Editing a minibinder against a Gemmiger response regulator

The target is a LytR/AlgR family response regulator transcription factor from Gemmiger.

Target sequence: MLQIAIVEDEADLAQQTKDNVVRYLNEHGLKGNIAVFNDGMDIAENYKPIWDILLLDIEMPLLDGMSAAQKIREQDATVVMIFITRMAKYAIKGYEVDALDFILKPITYAQLSMKLPRAIERASQRQKNHLFVTVNGEKQRIESSAIYYIEVRGHWLYLHLHNQTLEVSGSLQEIEDRLKDQQFSRCSNSYLVNLRHVDAVKKDSIVVGANTLPLSRGRRNTFLSGLANSVTGGNMK

Starting binder sequence: SRRESKRRAREILEQMIAEKNPEERDRLFDELEALFKPGDLQEQVLRAMREDFEEGELTAEELEEIFRGLLEQ

Co-folded model of the target and the binder:
């Protein structure tokens, strides 16, 4: 289910854009939640990284769309942005925030239909690399590449990132299934490891970042096979 | 070049799978390990597999599967 935000200060235009997005999703058998923000401050200052696609009007009066996009990009490096503008000269500024594309006003269904497929494809690729978890009763989106390893302790999961550890509720099996094909492997009953962050392999342990984790004998062959597939383009002489 | 080293590594793997003489197999492992930088993770995986194979904890089929992953074949 796609999470789409429309940022447009003119309510009639925002509704027209929403109607066109809904039409596109329905005609292509896609499901999405669409929210409208009439003030860039409402989304930029209280931004949470829950969106897949942002349709941003960059000519808003209170906080212009470029300032909003910059603030959002500080908190969400990978959300798909499409700019909406009356003037093509502002489209070049989208490069500064890694915007995917732009749409010239007035927005037509034809223009939207030309731009949405690429945005949806990129959002779909991002979803394969993200995990939704519940931390203190609130959903958060975590990039799977940022996870070093996941530890099971009692009824809790601990996501070990570079500089923090998140205590999350949920099933290890569900998270393992979601991370299937993303280069994660069990090294023991208690640890699921991102193979991209393995620094060393020893007889009965592995090193992940600054941590040494046990490697059980029953999992060793499967783990080494996964690790071999993960270490691409080796450092041969 | 790296392409030449990858080709040589694949040739060595094919020879090792067919080789029944333990002394010649050890020589092939030594040659294969020499294609990687000492201490790199790929060389560590190779050494771990060699030890497991020598201890009887890894079959030839399992060895081949891990090698294919390591060489991206």
């Amino acid at each position: 289910m796609l999470q789409i935000a429309i940022v447009e200060d003119e309510a009639d235009l925002a509704q027209q854009t929403k109607d066109n997005v809904v039409r596109y999703l329905n005609e292509h058998g896609l499901k999405g939640n669409i929210a409208v923000f009439n003030d860039g401050m409402d989304i930029a200052e209280n931004y949470k990284p829950i969106w897949d696609i942002l349709l941003l009007d960059i000519e808003m009066p209170l906080l212009d769309g470029m300032s909003a996009a910059q603030k959002i990009r500080e908190q969400d490096a990978t959300v798909v942005m499409i700019f909406i503008t009356r003037m093509a000269k502002y489209a070049i500024k989208g490069y500064e925030v890694d915007a995917l594309d732009f749409i010239l006003k007035p927005i037509t269904y034809a223009q939207l239909s030309m731009k949405l497929p690429r945005a949806i494809e990129r959002a779909s690729q991002r979803q394969k690399n993200h995990l939704f978890v519940t931390v203190n009763g609130e959903k958060q989106r975590i990039e799977s590449s940022a996870i070093y390893y996941i530890e099971v302790r009692g009824h809790w999961l601990y996501l070990h990132l570079h500089n923090q550890t998140l205590e999350v509720s949920g099933s290890l099996q569900e998270i393992e299934d979601r991370l299937k094909d993303q280069q994660f492997s069990r090294c023991s009953n208690s640890y699921l490891v991102n193979l991209r962050h393995v620094d060393a392999v020893k007889k009965d342990s592995i090193v992940v970042g600054a941590n040494t984790l046990p490697l059980s004998r029953g999992r060793r062959n499967t783990f080494l096979s996964g690790l071999a597939n993960s270490v691409t383009g080796g450092n041969m002489k | 070049s790296r392409r030449e080293s990858k080709r040589r590594a694949r040739e060595i793997l094919e020879q090792m799978i067919a080789e029944k003489n333990p002394e010649e197999r050890d020589r092939l492992f030594d040659e294969l390990e020499a294609l990687f930088k000492p201490g790199d993770l790929q060389e560590q995986v190779l050494r771990a597999m060699r030890e497991d194979f020598e201890e009887g904890e890894l079959t030839a089929e399992e060895l081949e599967e891990i090698f294919r992953g390591l060489l991206e074949q």

Nothing here is measured, and every structure and outcome comes from computational prediction.

Trial 1 changes binder lysine 37 to glutamine and glutamate 57 to asparagine. The pair is predicted to be harmless, with no clear benefit. Loop residue Lys37 only grazes target Asn235, whereas Gln37 rests against it and forms a hydrogen bond between their backbones. In another loop, Asn57 gives up the glutamate's salt bridge to target Arg217 and its backbone hydrogen bond to Asn221. The gains and losses may offset each other. The starting design remains the baseline.

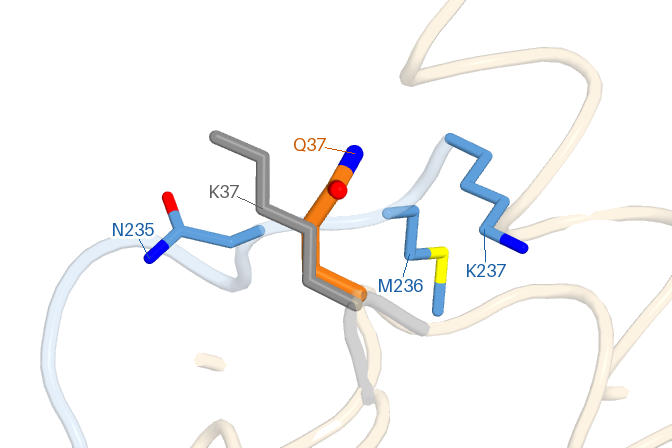
Binder lysine 37 to glutamine beside target Asn235, Met236 and Lys237, with the old side chain in gray, the new one in orange and target residues in blue. In every panel, a dashed line is a polar contact in that particular model; the description keeps to bonds found in a majority of the models.

Trial 2 changes valine 45 to isoleucine and alanine 48 to valine, both in the binder's third helix. Together they are predicted to strengthen binding greatly. Ile45 keeps the valine's contact with target Leu227. Ala48 reaches only target Leu224, while Val48 also meets Lys202, Lys203 and Arg220, whose long side chains offer nonpolar surface below their charged tips. Slightly larger hydrophobic residues probably fill this part of the interface better. The new contacts point toward position 48, but the trial does not separate the edits. Both enter the baseline.

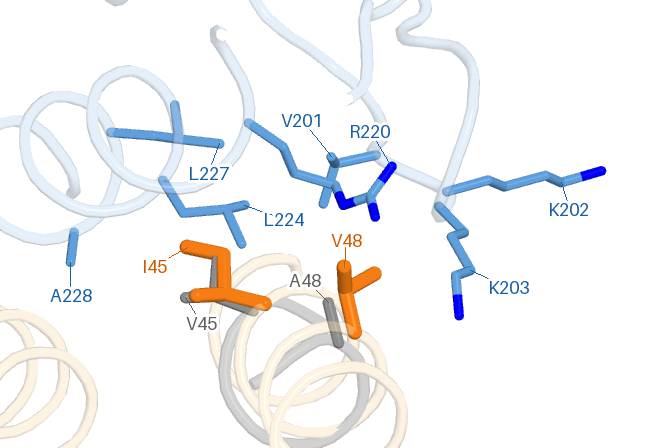
Binder valine 45 to isoleucine and alanine 48 to valine, with target Lys202, Lys203, Arg220, Leu224 and Leu227.

In trial 3, binder glutamate 51 goes to arginine, glutamate 57 to serine and glutamine 73 to isoleucine. The variant is expected to be a much weaker binder. Arg51, in the third helix, lies against target Lys203, which the glutamate hardly reaches, and binder Asp52 loses its salt bridge to that lysine. Ser57 retains the backbone hydrogen bond to target Asn221 but cannot pair with Arg217 and Arg220. At the binder's C-terminus, Gln73 hydrogen bonds to the backbone of target Asn229 and touches Val231 through Gly233, while Ile73 finds no lasting partner. A poorer charge match and a loose terminus could both contribute. The baseline stays.

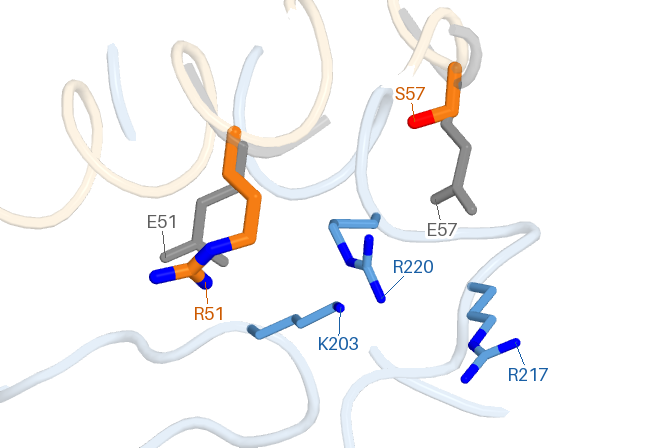
Binder glutamate 51 to arginine and glutamate 57 to serine, near target Lys203, Arg217 and Arg220.

Trial 4 changes binder leucine 41 to aspartate and glutamate 57 to phenylalanine. This is computed to be highly unfavorable. The variant cannot be placed reliably on the target, so its contacts are unknown. In the baseline, Leu41 of the third helix sits among target Val198, Ala200, Val201, Leu227 and Val231. Burying a carboxylate in that hydrophobic patch would be costly, although Phe57 also removes the charge that pairs with target Arg217 and Arg220. Neither edit is kept.

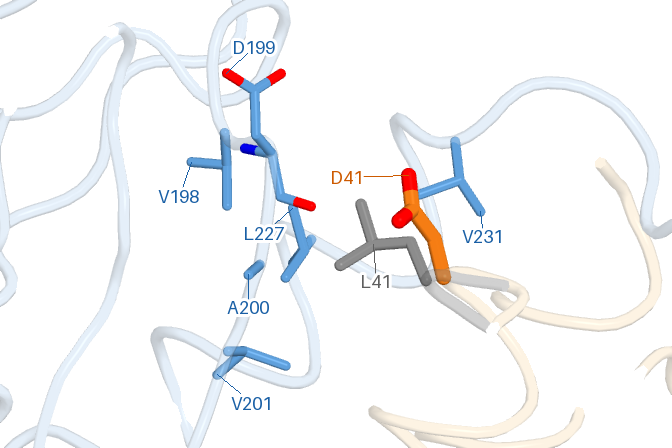
Binder leucine 41 to aspartate, with the variant laid onto the baseline pose, among target Val198, Ala200, Val201, Leu227 and Val231.

Trial 5 combines binder aspartate 40 to glutamine, aspartate 52 to tyrosine and glutamate 62 to threonine. Predicted binding is essentially unchanged. In the loop before the third helix, Gln40 preserves the hydrogen bond to target Asn235 and adds close contact. Tyr52 trades salt bridges with target Lys203 and Arg220 for packing against them and Leu224, plus a hydrogen bond to the Lys203 backbone. In the fourth helix, Thr62 touches target Asn221 without the glutamate's hydrogen bond. The aromatic contacts, and a new salt bridge from binder Glu55 to target Arg220, may compensate for what is lost. The edits are dropped.

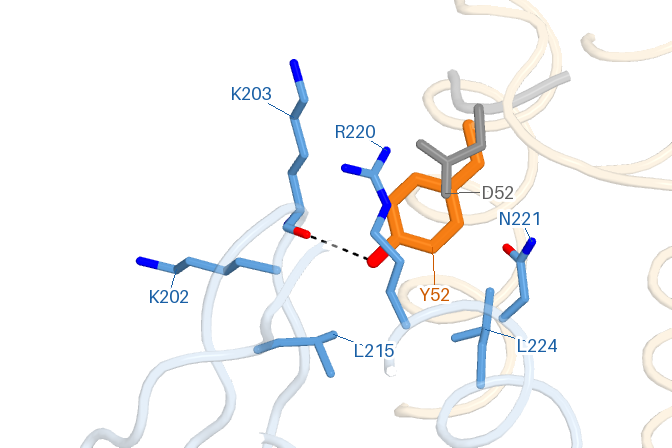
Binder aspartate 52 to tyrosine, with target Lys203, Arg220 and Leu224.

Trial 6 changes glycine 69 to isoleucine in the binder's fourth helix. The edit is predicted to be harmless, though no more than that. Glycine scarcely meets target Ala228 and Asn229, while isoleucine lies against both and its backbone hydrogen bonds to Thr232. Meanwhile, target Leu224 gains contact with binder Ile45 and loses it with Ile66. There is room for a large side chain here, but the added contacts bring no clear advantage, and the baseline keeps glycine.

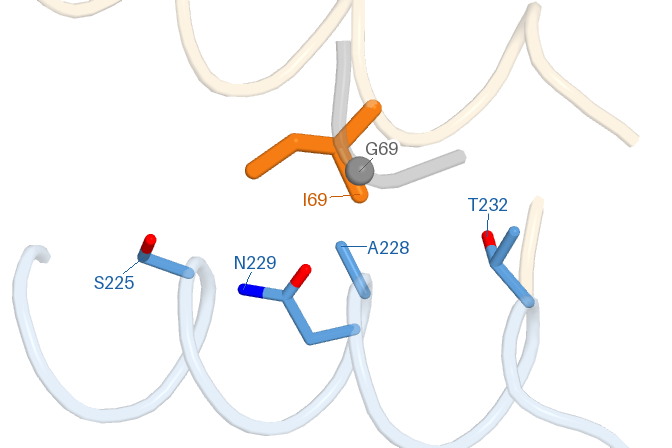
Binder glycine 69 to isoleucine, beside target Ala228, Asn229 and Thr232.

Trial 7 changes binder leucine 41 to arginine and glutamine 44 to glutamate. The combination is predicted to impair binding severely. No dependable arrangement of the complex emerges. The baseline's Gln44, a helical turn from Leu41, touches target Ala200 and hydrogen bonds to the Val201 backbone. Glutamate lacks the amide's ability to donate a hydrogen bond, and arginine would bring charge to the hydrophobic patch. With trial 4, this suggests that neither charge suits position 41, though each comes with a second edit. The baseline is unchanged.

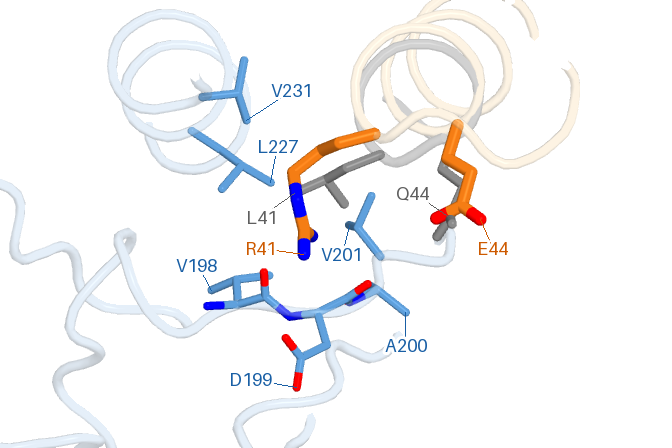
Binder leucine 41 to arginine and glutamine 44 to glutamate, with the variant laid onto the baseline pose, near target Val198, Ala200, Val201, Leu227 and Val231.

In trial 8, binder aspartate 40 goes to serine. This edit is predicted to improve binding. Ser40 rests against target Asn235 without the aspartate's hydrogen bond, and binder Gln42 now hydrogen bonds to Asn235 instead. Binder Gln73 also gains a hydrogen bond from its backbone to that of target Gly233. The small side chain may let the target's C-terminal loop settle more snugly, which would fit the lack of gain from the variant with the longer Gln40. Ser40 joins the baseline.

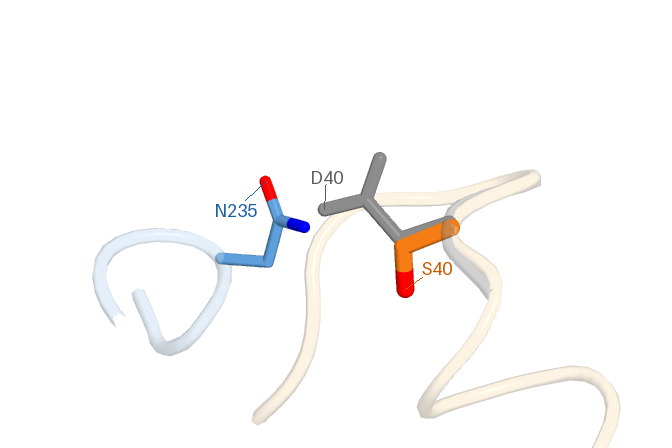
Binder aspartate 40 to serine, next to target Asn235.

Trial 9 changes binder glutamine 42 to histidine and glutamine 73 to leucine. A large loss of binding strength is predicted. His42, in the third helix, keeps contact with target Val231 and the hydrogen bond to Asn235, but loses the one to the Thr232 backbone. Leu73, like Ile73 before it, fails to engage the target, giving up hydrogen bonds to Asn229 and Gly233. The exposed backbone of this target loop seems to suit flexible polar partners, though the cost cannot be divided between the edits. Both are discarded.

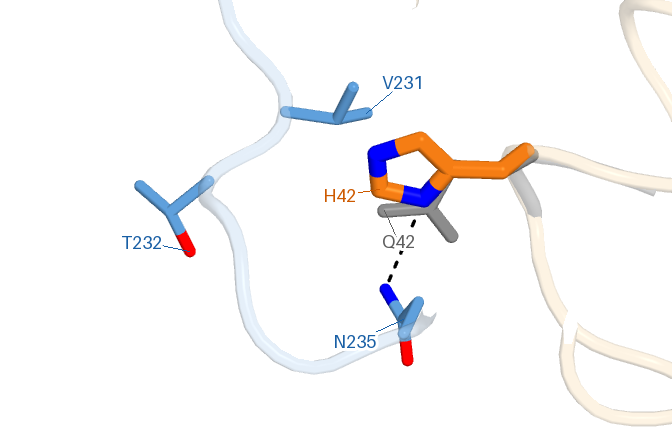
Binder glutamine 42 to histidine, with target Val231, Thr232 and Asn235.

Trial 10 changes binder valine 48 to alanine and glutamate 57 to lysine. The result is expected to be a far weaker binder. Alanine only brushes target Val201, Arg220 and Leu224, giving up the valine's close fit. Lys57 loses the salt bridge to target Arg220 and the backbone hydrogen bond to Asn221, and sets a positive charge near Arg217. Looser packing and repulsion are both plausible causes. The baseline keeps Val48 and Glu57.

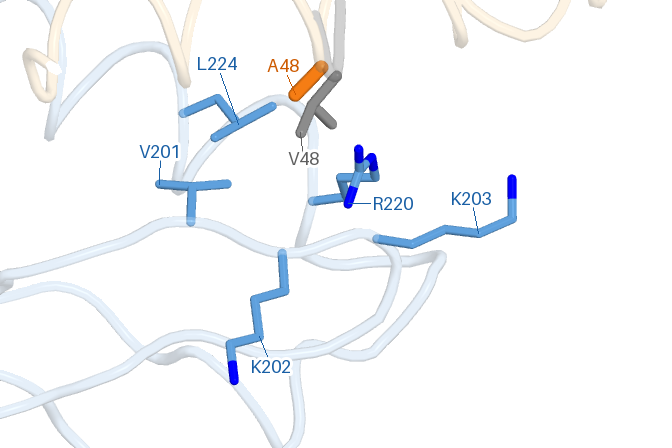
Binder valine 48 to alanine, near target Val201, Lys203, Arg220 and Leu224.

Trial 11 pairs binder leucine 41 to isoleucine with leucine 58 to arginine. These edits are predicted to weaken binding. Ile41 holds most of the hydrophobic patch but no longer reaches target Val198, so shape may matter as well as hydrophobicity. Loop residue Arg58 replaces the leucine's packing against target Asn221 with a hydrogen bond, and adds positive charge near a basic part of the target. Binder Glu51 also loses its salt bridge to target Lys203. Neither edit is carried forward.

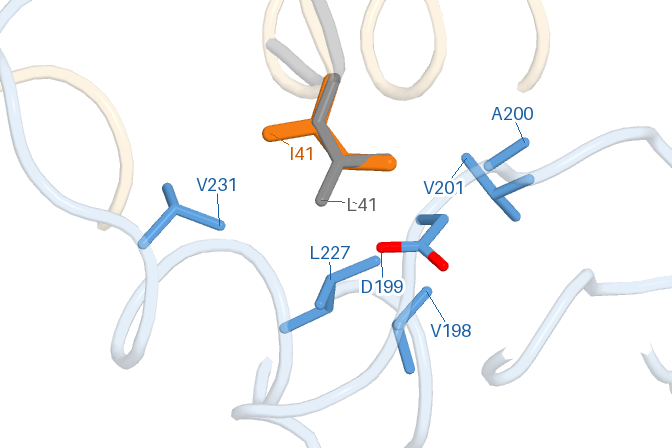
Binder leucine 41 to isoleucine, among target Val198, Ala200, Val201, Leu227 and Val231.

Trial 12 changes binder alanine 34 to tryptophan, leucine 35 to tryptophan and glutamine 73 to serine. The set is computed to be unfavorable. At the end of the second helix, Trp34 gains contact with target Lys237, and Trp35 adds contact with Met236 while keeping its backbone hydrogen bond to Lys237. However, binder Ser5 and Pro38 lose touch with those residues, so the bulky rings may simply displace other contacts. Ser73 stays on the target loop, hydrogen bonding to Val231 and Gly233, but lets go of Asn229. The contacts reveal no single cause, and the baseline stays.

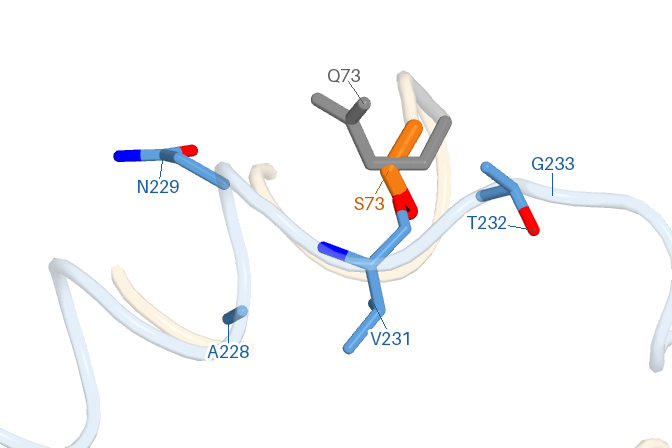
Binder glutamine 73 to serine, beside target Asn229, Val231, Thr232 and Gly233.

Trial 13 changes binder glutamate 57 to aspartate, leucine 58 to methionine and glycine 69 to isoleucine. The combination is predicted to be helpful. Asp57 keeps the negative charge but pairs with target Arg217 instead of Arg220, and the backbone hydrogen bond to Asn221 disappears. Met58 only skims target Asn221 and Leu224. Ile69 again covers target Ala228 and Asn229, and binder Ile45 gains contact with Leu224. Since Ile69 alone made no clear difference to an earlier baseline, the benefit may come from the loop edits or from the combination, and the contacts do not settle which. All three enter the baseline.

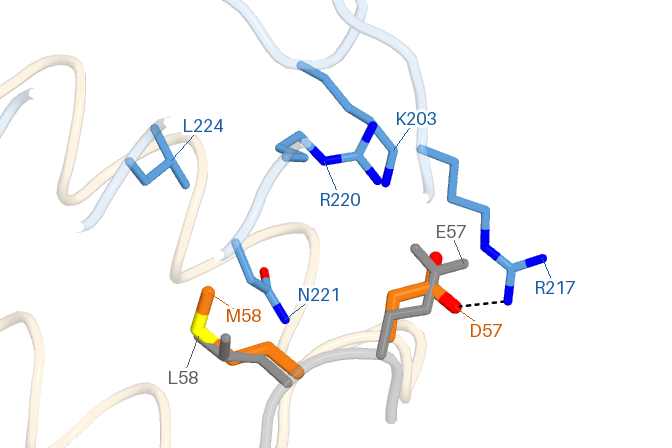
Binder glutamate 57 to aspartate and leucine 58 to methionine, with target Arg217, Arg220, Asn221 and Leu224.

In trial 14, binder valine 48 goes to tryptophan and methionine 58 to threonine. The pair is predicted to be very harmful. Trp48 hydrogen bonds to the backbone of target Val201 and still meets Lys202 and Lys203, but leaves Arg220 and Leu224. Binder Asp52 and Glu55 both lose their salt bridges to target Lys203, suggesting that the ring is too large for the site. Thr58 gains a hydrogen bond to target Asn221, yet may share in the cost. The edits are not kept.

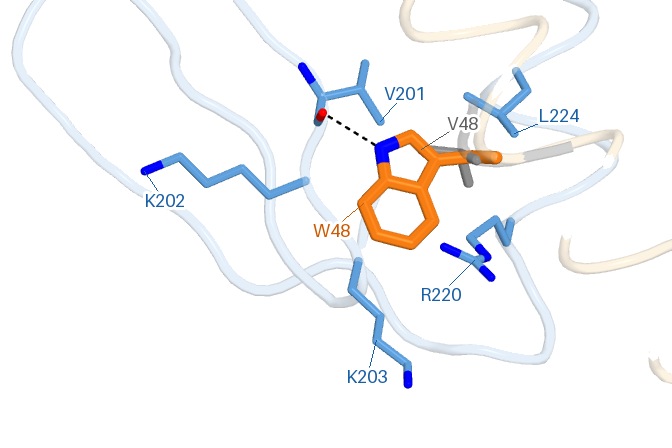
Binder valine 48 to tryptophan, with target Val201, Lys202, Lys203, Arg220 and Leu224.

Trial 15 changes isoleucine 12 to leucine in the binder's first helix. No real change in binding is predicted. Neither side chain has sustained contact with the target, and exchanging similar hydrophobic residues away from the interface probably disturbs little. The baseline retains Ile12.

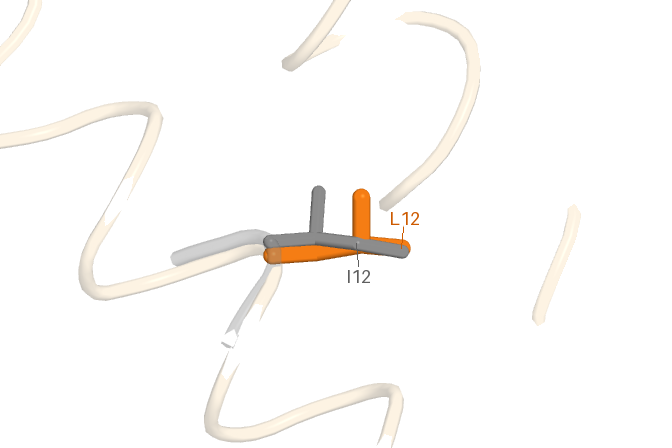
Binder isoleucine 12 to leucine, with no target residue near enough to draw.

Trial 16 changes binder methionine 58 to asparagine. This is predicted to impair binding. Methionine lightly touches target Asn221 and Leu224, and asparagine keeps only a faint contact with Asn221. Farther off, binder Ala34 and Lys37 lose backbone hydrogen bonds to target Lys237 and Asn235. The local contacts explain little, but the variants with Arg58 and Thr58 also fall short, so a hydrophobic residue may help shape this binder loop. Met58 stays.

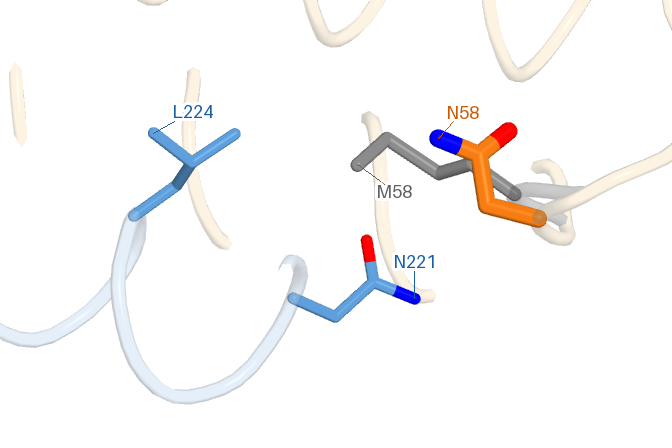
Binder methionine 58 to asparagine, near target Asn221 and Leu224.

The best design is the baseline from trial 13, carrying Ser40, Ile45, Val48, Asp57, Met58 and Ile69. It is expected to be a much stronger binder than the starting design, and its interface is predicted with confidence.

Final binder sequence: SRRESKRRAREILEQMIAEKNPEERDRLFDELEALFKPGSLQEQILRVMREDFEEGDMTAEELEEIFRILLEQ

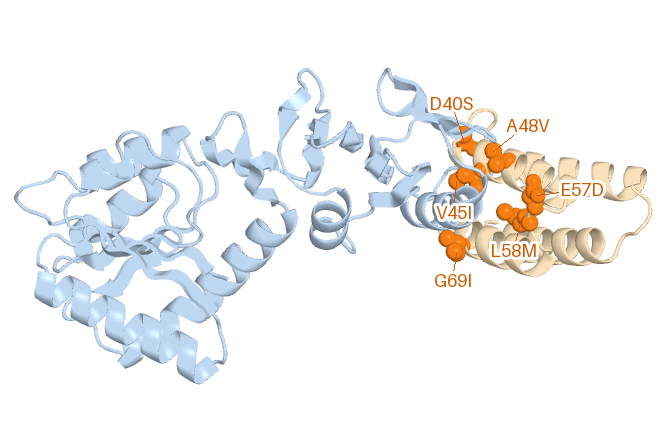
The whole final complex, with the target in pale blue, the binder in pale orange and side chains that differ from the start as orange spheres.

For this target, the predictions favor a binder whose third helix presents closely fitting hydrophobic side chains: Leu41 in the patch around target Val198, Ala200 and Val231, Ile45 against Leu224 and Leu227, and Val48 between Leu224 and the side chains of Lys202, Lys203 and Arg220. Variants with a charge at 41, or with alanine or tryptophan at 48, fare far worse, although each carries another edit.

Beside that core, the favored design answers target Lys203, Arg217 and Arg220 with binder Asp52, Glu55 and Asp57. Individual salt bridges appear replaceable, since variants with Tyr52 or Asn57 hold level, but every variant that adds positive charge at binder position 51, 57 or 58 is predicted to be weaker. Binder position 58 does best with a hydrophobic residue, and position 69 accommodates isoleucine. Along the target's C-terminal loop, the predictions favor a small serine at binder position 40 and glutamines at 42 and 73 that can hydrogen bond with the loop, and they argue against a hydrophobic residue at 73.